The target is a bacterial DNA-binding protein.

Its sequence: MSDDDQEQTRKDFGDAVNMTAATLEKWLGTDESKEVGDKQSGESTGHASGRRIVSLLRKKRDDLTDDDLKHMRKVVGYVHRHLAQRPGGDVEDSRWRYSLMNWGHDPLEK

The starting nanobody, numbered sequentially along the chain: EVQLVESGGGLVQPGGSLTLSCAASGFTFSSYDMAWYRQAPGKKRELVAGVTSGGMTFYMDSVKGRFTISRDNAKNSVYLQMNSLRAEDTAVYYCAAMRIYSRSFLYWGQGTLVTVSS

In silico complex, binder last:
């Protein structure tokens, strides 16, 4: 990955993840966060991604690995796909919002 | 007034290809995220693919690897290249303009029909 591609990935990740590390970590401790998503292995893919995002938010730029950057791109893709599929009606307590929050994005955040 | 005009739909055999185009006017095209949605009869409209104002693309899983979205800001246009078409891709395809992180703007075209049939 070129330096320009890495820089674009970091920018896109920063735009997509609108929750702080502290806010996301607190959210991941809730029952709502743990109950949303597929639990085939005891922890959902989204919840596991959330924990990794907390780690990424706390890393220095120079400490990011290629695997970290790959996950950042996955996060950006997930957030875009799910924002583009907003359900009708009130979303405040929706599985859509809770799933996005596991990936570091609260669609109701101003 | 915002206008999104789709073209390129038609009848195609399974395994075939089509290119959809969407011409946009009435807004600052380069500042909007663009997407293609589709709606089959009796089903809800669903995302197919999108491209952000910054050029990042995203796809639903069932079309990934077969469809490619692109944009041309100089021509105010977005394209969907559809390869390896399947019967389940049959739908009316809609172009949409949005600001994906904002709650404020979503514009839709009138749609173009794609039929995949033997």
């Amino acid at each position: 990955m070129s330096d320009d591609d890495q820089e674009q990935t970091r920018k896109d990740f920063g735009d997509a993840v609108n929750m702080t590390a502290a806010t996301l970590e607190k959210w991941l401790g809730t029952d709502e966060s743990k109950e949303v998503g597929d639990k085939q292995s005891g922890e959902s893919t989204g919840h596991a991604s959330g924990r990794r995002i907390v780690s990424l938010l706390r890393k220095k730029r120079d400490d990011l690995t290629d695997d970290d950057l790959k996950h950042m791109r996955k996060v950006v893709g997930y957030v875009h796909r799910h924002l583009a599929q907003r359900p009708g009606g009130d979303v405040e307590d929706s599985r859509w919002r809770y799933s996005l929050m596991n990936w570091g994005h609260d669609p109701l955040e101003k | 007034e915002v206008q999104l005009v789709e073209s390129g739909g038609g009848l195609v055999q399974p395994g075939g290809s089509l290119t959809l185009s969407c011409a946009a006017s009435g807004f600052t095209f380069s500042s909007y995220d663009m997407a293609w949605y589709r709606q089959a009869p009796g089903k809800k409209r669903e995302l197919v693919a999108g491209v952000t104002s910054g050029g990042m693309t995203f796809y639903m899983d069932s079309v990934k690897g077969r469809f490619t979205i692109s944009r041309d800001n100089a021509k105010n246009s977005v394209y969907l290249q559809m390869n390896s078409l399947r019967a389940e891709d049959t739908a009316v395809y809609y172009c949409a303009a949005m600001r994906i992180y904002s709650r404020s703007f979503l514009y839709w075209g009138q749609g173009t029909l794609v039929t995949v049939s033997s």

Every structure and binding effect here is computed rather than measured.

Introducing M to K at position 56 into the binder sharply lowers its predicted affinity. This methionine, in CDR2, rests against the target's V76, and with lysine the model cannot place the binder reliably. A charged tip is probably a poor partner for a hydrophobic valine. The starting sequence remains our working design, the best so far and the one we build on.

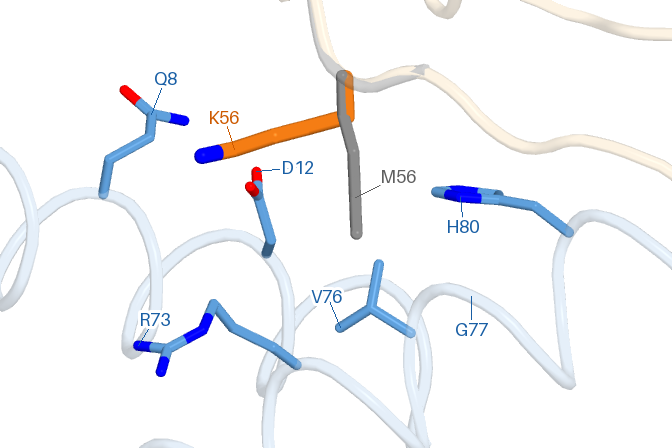
M to K at position 56, overlaid on the earlier pose near target R73 and V76, with the old side chain gray, the new one orange and target residues blue. Dashes in these pictures mark polar contacts in a single prediction; the description keeps to bonds found in a majority of the models.

Consider S to G at position 104, which is predicted to worsen binding. This CDR3 serine has no lasting contact with the target, yet the glycine variant finds no convincing placement. Contacts don't explain that, though glycine may make the loop too flexible. We drop the swap.

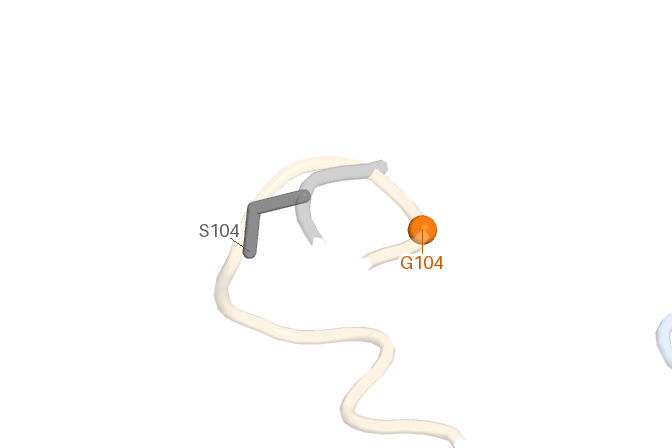
S to G at position 104, with no target residue close enough to draw.

When M to I at position 56 and S to I at position 104 enter the working design together, predicted binding improves greatly. I56 keeps the contact with target V76 and adds target R73. Nearby, the binder's F58 gains target G77, and its I100 gains target A84. Isoleucine is branched and less flexible than methionine, which may suit the valine and the hydrocarbon stretch of the arginine. I104 makes no steady contact, but the swaps come as a pair, so we cannot divide the credit. Both go forward.

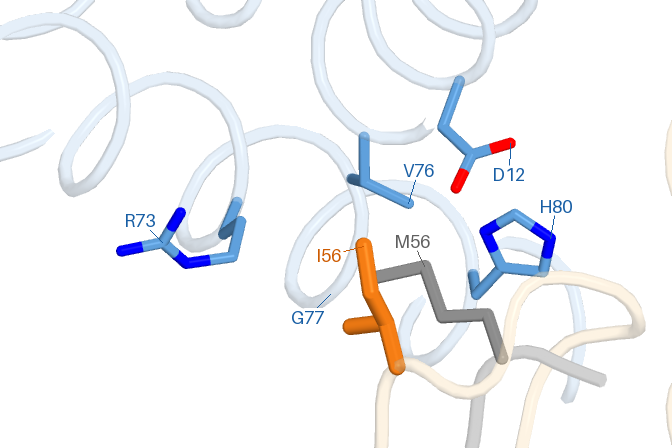
M to I at position 56, beside target R73, V76 and G77.

It seems from the prediction that the variant with I to L at position 100 and L to A at position 106 binds far less strongly than the working design. Both sit in CDR3. I100 lies against target H80, L83 and A84, while L106 has no regular partner on the target. Afterward, the binder has no dependable pose. Leucine's different branching might fit badly, or alanine might remove support from the loop. We keep neither.

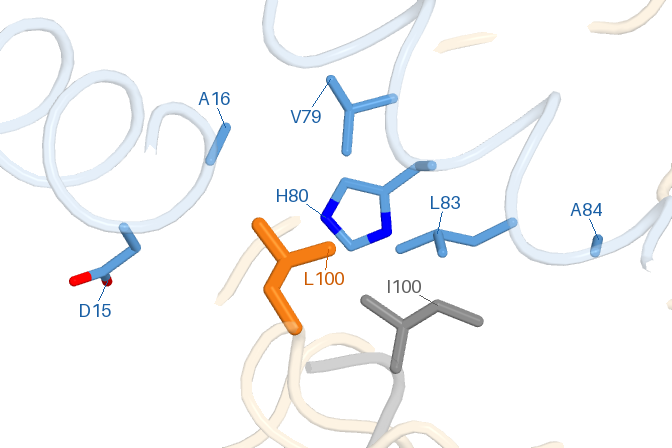
I to L at position 100, facing target H80, L83 and A84.

Our model estimates that S to R at position 53 leaves binding about the same. The serine, in CDR2, has no steady contact, and arginine only grazes target D15 and H80. A positive charge near an aspartate sounds attractive, but such a glancing approach apparently adds little. Serine stays.

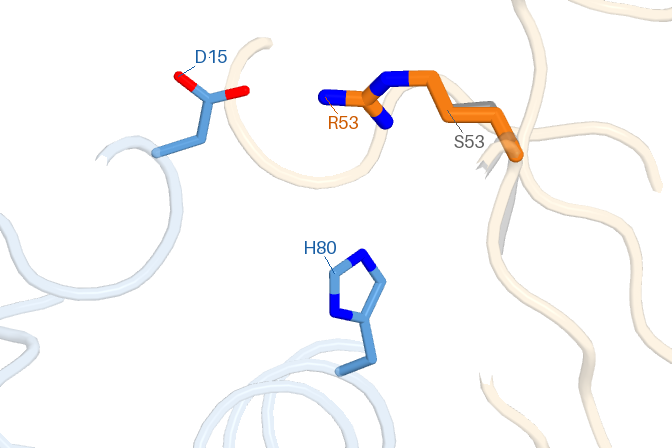
S to R at position 53, near target D15 and H80.

Introducing G to P at position 54 and Y to R at position 59, both in CDR2, lowers predicted affinity. Glycine brushes target Q8 and D12, and proline loses that touch. Position 59 skims target R81 with either side chain. The neighbors also move: binder I56 trades target R73 and V76 for D12 and H80, and binder F58 trades target G77 for A84. Proline may be reshaping the loop, although this round cannot separate the swaps. Both are set aside.

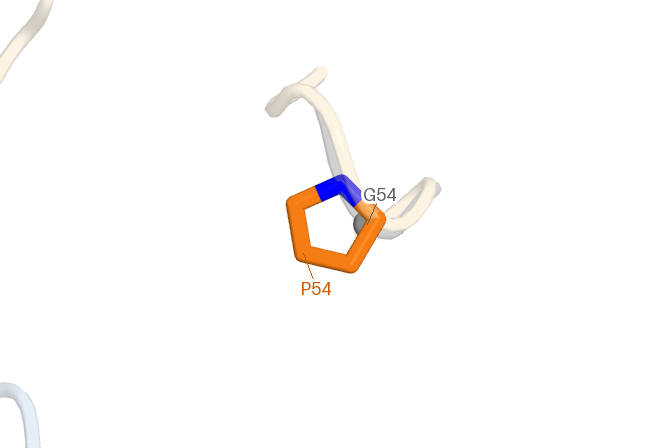
G to P at position 54, with the old binder overlaid on the new pose and no target residue within drawing range.

Now consider F to W at position 58, which is expected to make binding much worse. The phenylalanine, in CDR2, lies across target G77, H80 and R81, and tryptophan meets the very same residues. So the contacts offer no explanation, though the larger ring may sit less comfortably on the helix. We keep phenylalanine.

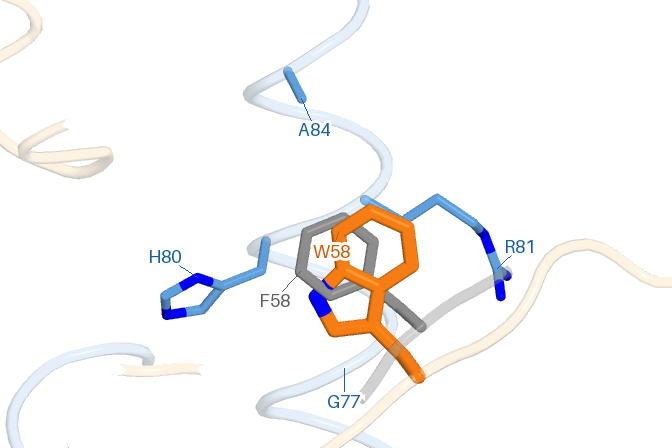
F to W at position 58, alongside target G77, H80 and R81.

When I to V at position 56 is introduced, modelled binding declines steeply. Valine still meets target V76 but no longer reaches R73. The binder's L47 also loses target R81, and its F58 loses target G77. Valine has isoleucine's branching with one carbon fewer, so reach appears to matter here. Isoleucine stays.

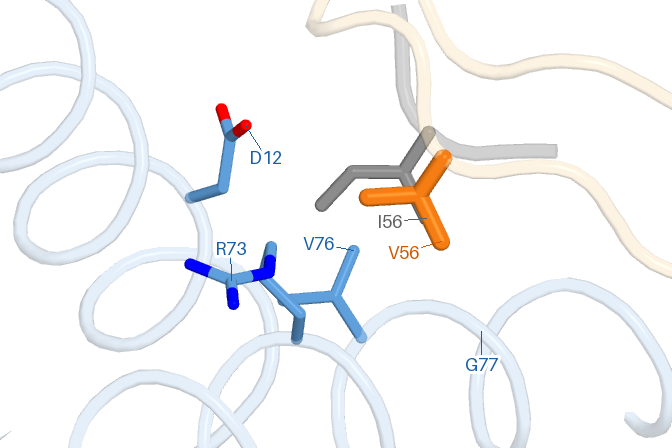
I to V at position 56, near target R73 and V76.

The variant with I to M at position 56 and M to L at position 98 seems, by computation, to bind much less strongly than the working design. Beforehand, I56 contacts target R73 and V76, and M98 in CDR3 lightly touches target A84. Afterward, no clear arrangement emerges. That fits a preference for isoleucine at 56, but the leucine could also be responsible. Neither is retained.

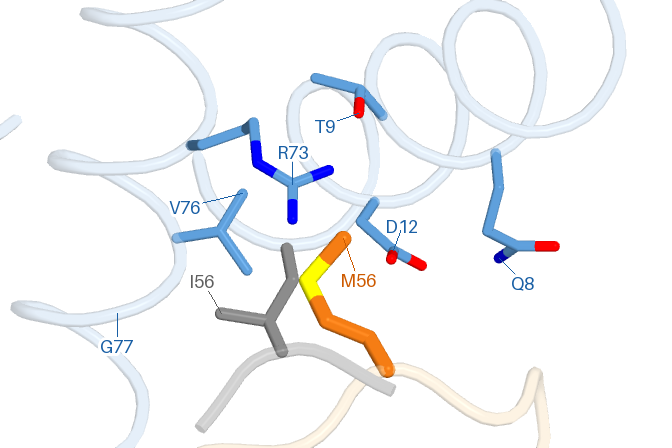
I to M at position 56, with target D12, R73 and V76.

Our model estimates that F to L at position 58, together with Y to F at position 101, greatly diminishes binding. F58 covers target G77, H80 and R81, while Y101 in CDR3 nestles among target D15, A16, H80, L83 and H105. The variant cannot be positioned with any certainty. One swap removes a flat aromatic face and the other a hydroxyl able to hydrogen bond, and either loss could matter. The working design stands.

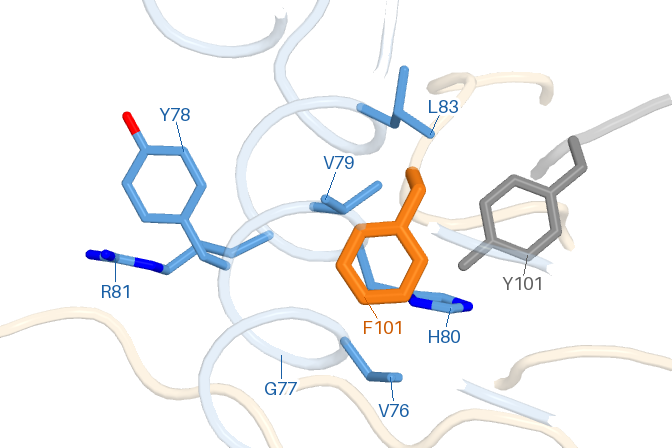
Y to F at position 101, overlaid on the earlier pose near target V79, H80 and L83.

Introducing R to K at position 99 and I to G at position 104 lowers predicted affinity by a wide margin. Neither original CDR3 residue holds onto the target, so direct contacts cannot tell us why the variant lacks a reliable pose. Glycine at 104 fares poorly on its own as well, which suggests a loosened loop, though lysine may contribute. We discard both.

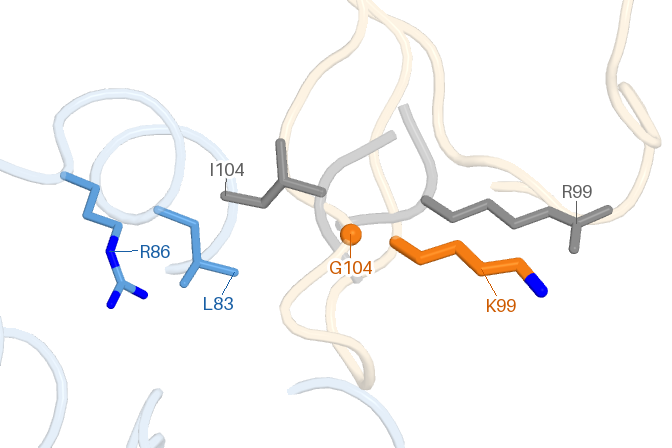
I to G at position 104 and R to K at position 99, with target L83 and R86.

Take I to L at position 56, which is predicted to worsen binding severely. Isoleucine's contacts with target R73 and V76 give way to an uncertain placement. Leucine is the same size and similarly hydrophobic, but branches farther from the backbone. The site therefore seems to select for shape, and we stay with isoleucine.

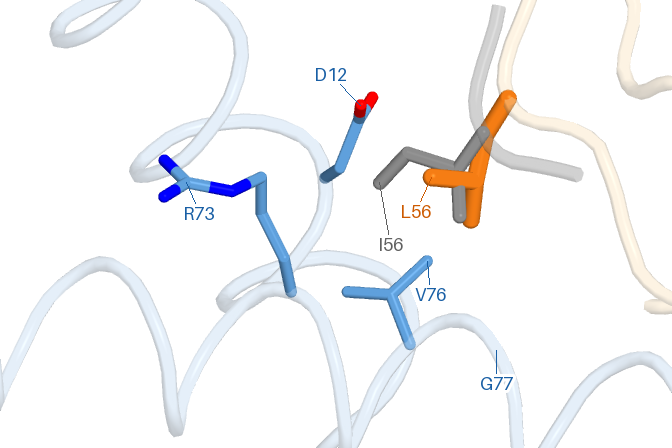
I to L at position 56, beside target R73 and V76.

When G to A at position 54 goes into the working design, computed binding falls sharply. Glycine only just reaches target Q8 and D12, and with alanine the model settles on no trustworthy complex. There may be little room for a side chain, or this turn may need backbone angles that glycine adopts most easily. Glycine stays.

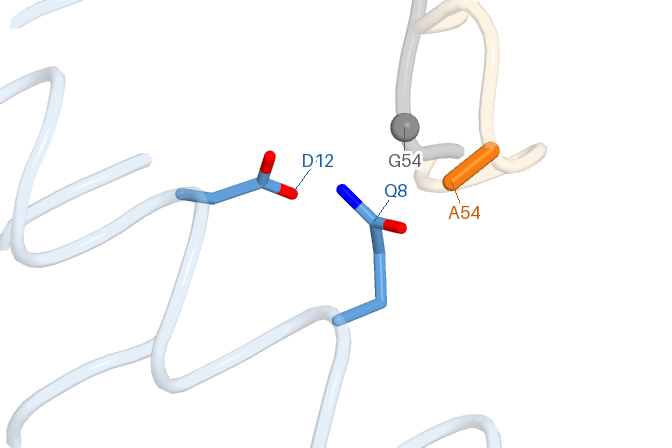
G to A at position 54, near target Q8 and D12.

It seems that the variant with G to H at position 54 and I to Y at position 100 binds far more weakly in the model. Histidine leans on target Q8, K11 and D12, with a backbone hydrogen bond to Q8. Tyrosine, however, gives up isoleucine's hold on target H80, L83 and A84, and the whole binder shifts. Its D33 gains a hydrogen bond to target H80, its Y37 and M98 settle against target A84 and L83 respectively, and its L47 loses target A84 and Q85. The new contacts apparently fail to repay the losses, and we adopt neither swap.

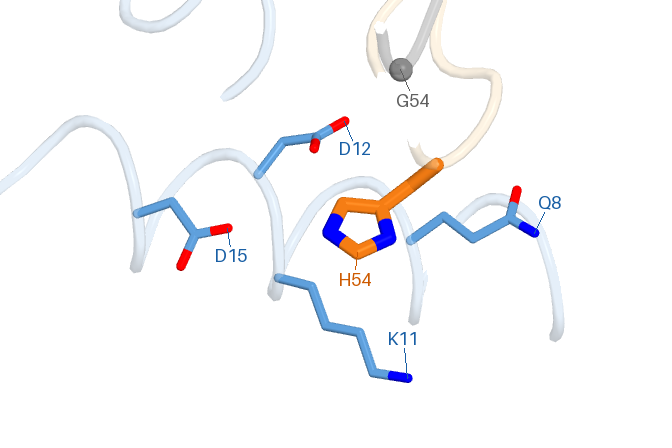
G to H at position 54, facing target Q8, K11 and D12.

Our model estimates that T to H at position 52, with F to N at position 58, weakens binding drastically. Both original CDR2 residues press against target H80, and F58 also meets target G77 and R81. The variant has no well-defined position. Histidine may crowd the site, or the small, polar asparagine may fail to replace the ring. The working design is unchanged.

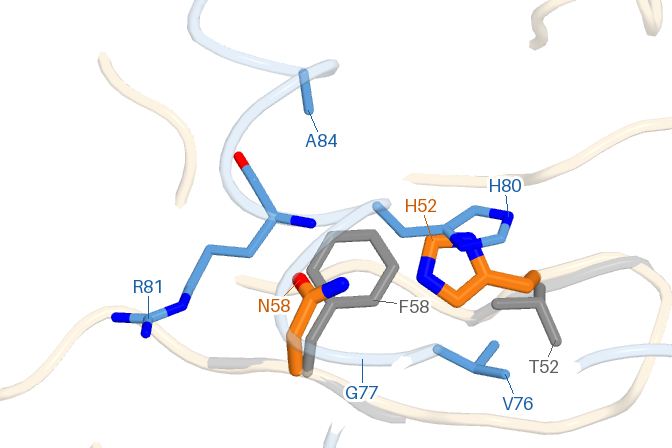
T to H at position 52 and F to N at position 58, overlaid on the earlier pose by target G77, H80 and R81.

Introducing D to E at position 33 greatly lowers expected affinity. The aspartate, in CDR1, makes faint contact with target H80, and the glutamate variant cannot be placed reliably. The charge is the same, so the extra length is the likely problem. We leave this swap behind.

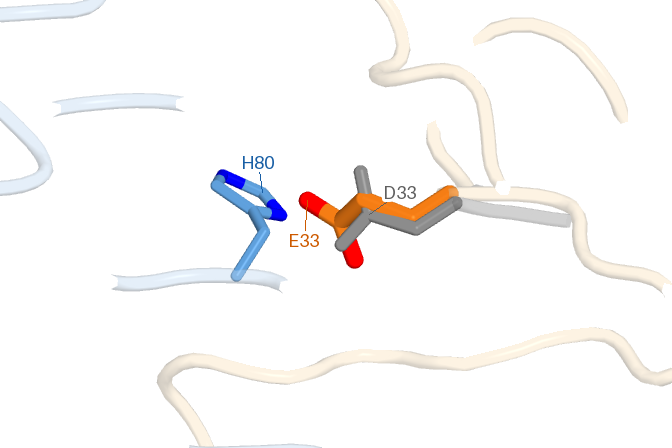
D to E at position 33, next to target H80.

Consider D to T at position 33, which is predicted to improve binding. The faint contact with target H80 becomes a hydrogen bond, suggesting that a short, neutral side chain with a hydroxyl suits this histidine better than either acid. The binder's M98 and R103 gain target L83, and its I100 trades target A84 for D15. Its L47 loses target R81 and its F58 loses target G77, so those contacts appear dispensable. Threonine goes forward.

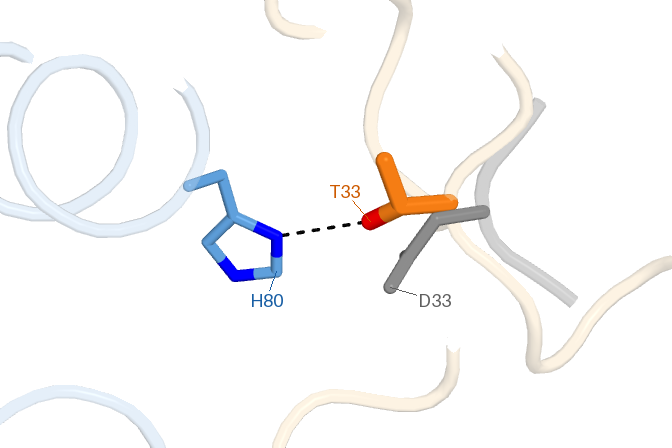
D to T at position 33, next to target H80.

That gives us the best design overall, predicted to bind far better than the start. It carries D to T at position 33, M to I at position 56 and S to I at position 104.

Its sequence: EVQLVESGGGLVQPGGSLTLSCAASGFTFSSYTMAWYRQAPGKKRELVAGVTSGGITFYMDSVKGRFTISRDNAKNSVYLQMNSLRAEDTAVYYCAAMRIYSRIFLYWGQGTLVTVSS

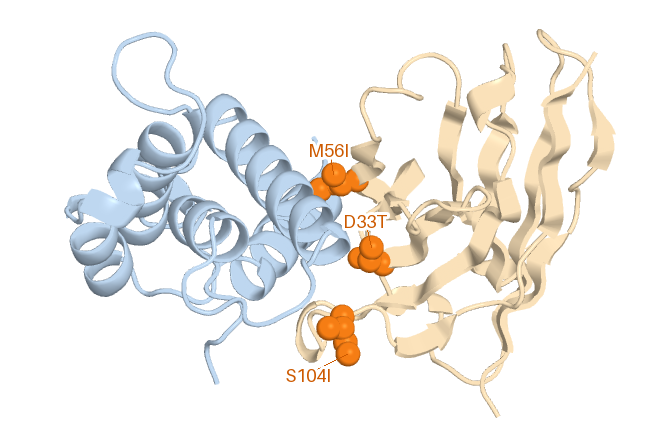
The whole final complex, with the target pale blue, the binder pale orange and the side chains that differ from the start as orange spheres.

So what does this target want? The predictions favor a binder that fits closely along the target helix from R73 to Q85, centered on H80. Around that histidine, they favor a short hydrogen-bonding threonine at binder position 33 and phenylalanine at 58. At binder position 56 they favor isoleucine, whose shape and reach appear to suit target R73 and V76.

The binder's T52 and I100 also meet target H80, and its Y101 now hydrogen bonds to target D15. These look worth keeping, although they are only ever changed in paired swaps. Farther along, framework Y37 hydrogen bonds to the backbone of target A84, while the binder's hydrophobic L47, M98 and F105 cover target L83 through Q85. Binder R103 hydrogen bonds to the backbone of target P107 and E109.

The predictions also favor keeping glycine at binder position 54 and avoiding it at 104. They disfavor lysine, valine or leucine at 56, tryptophan at 58 and glutamate at 33. On this surface, even a chemically similar side chain can cost a great deal of predicted affinity when its length or branching differs.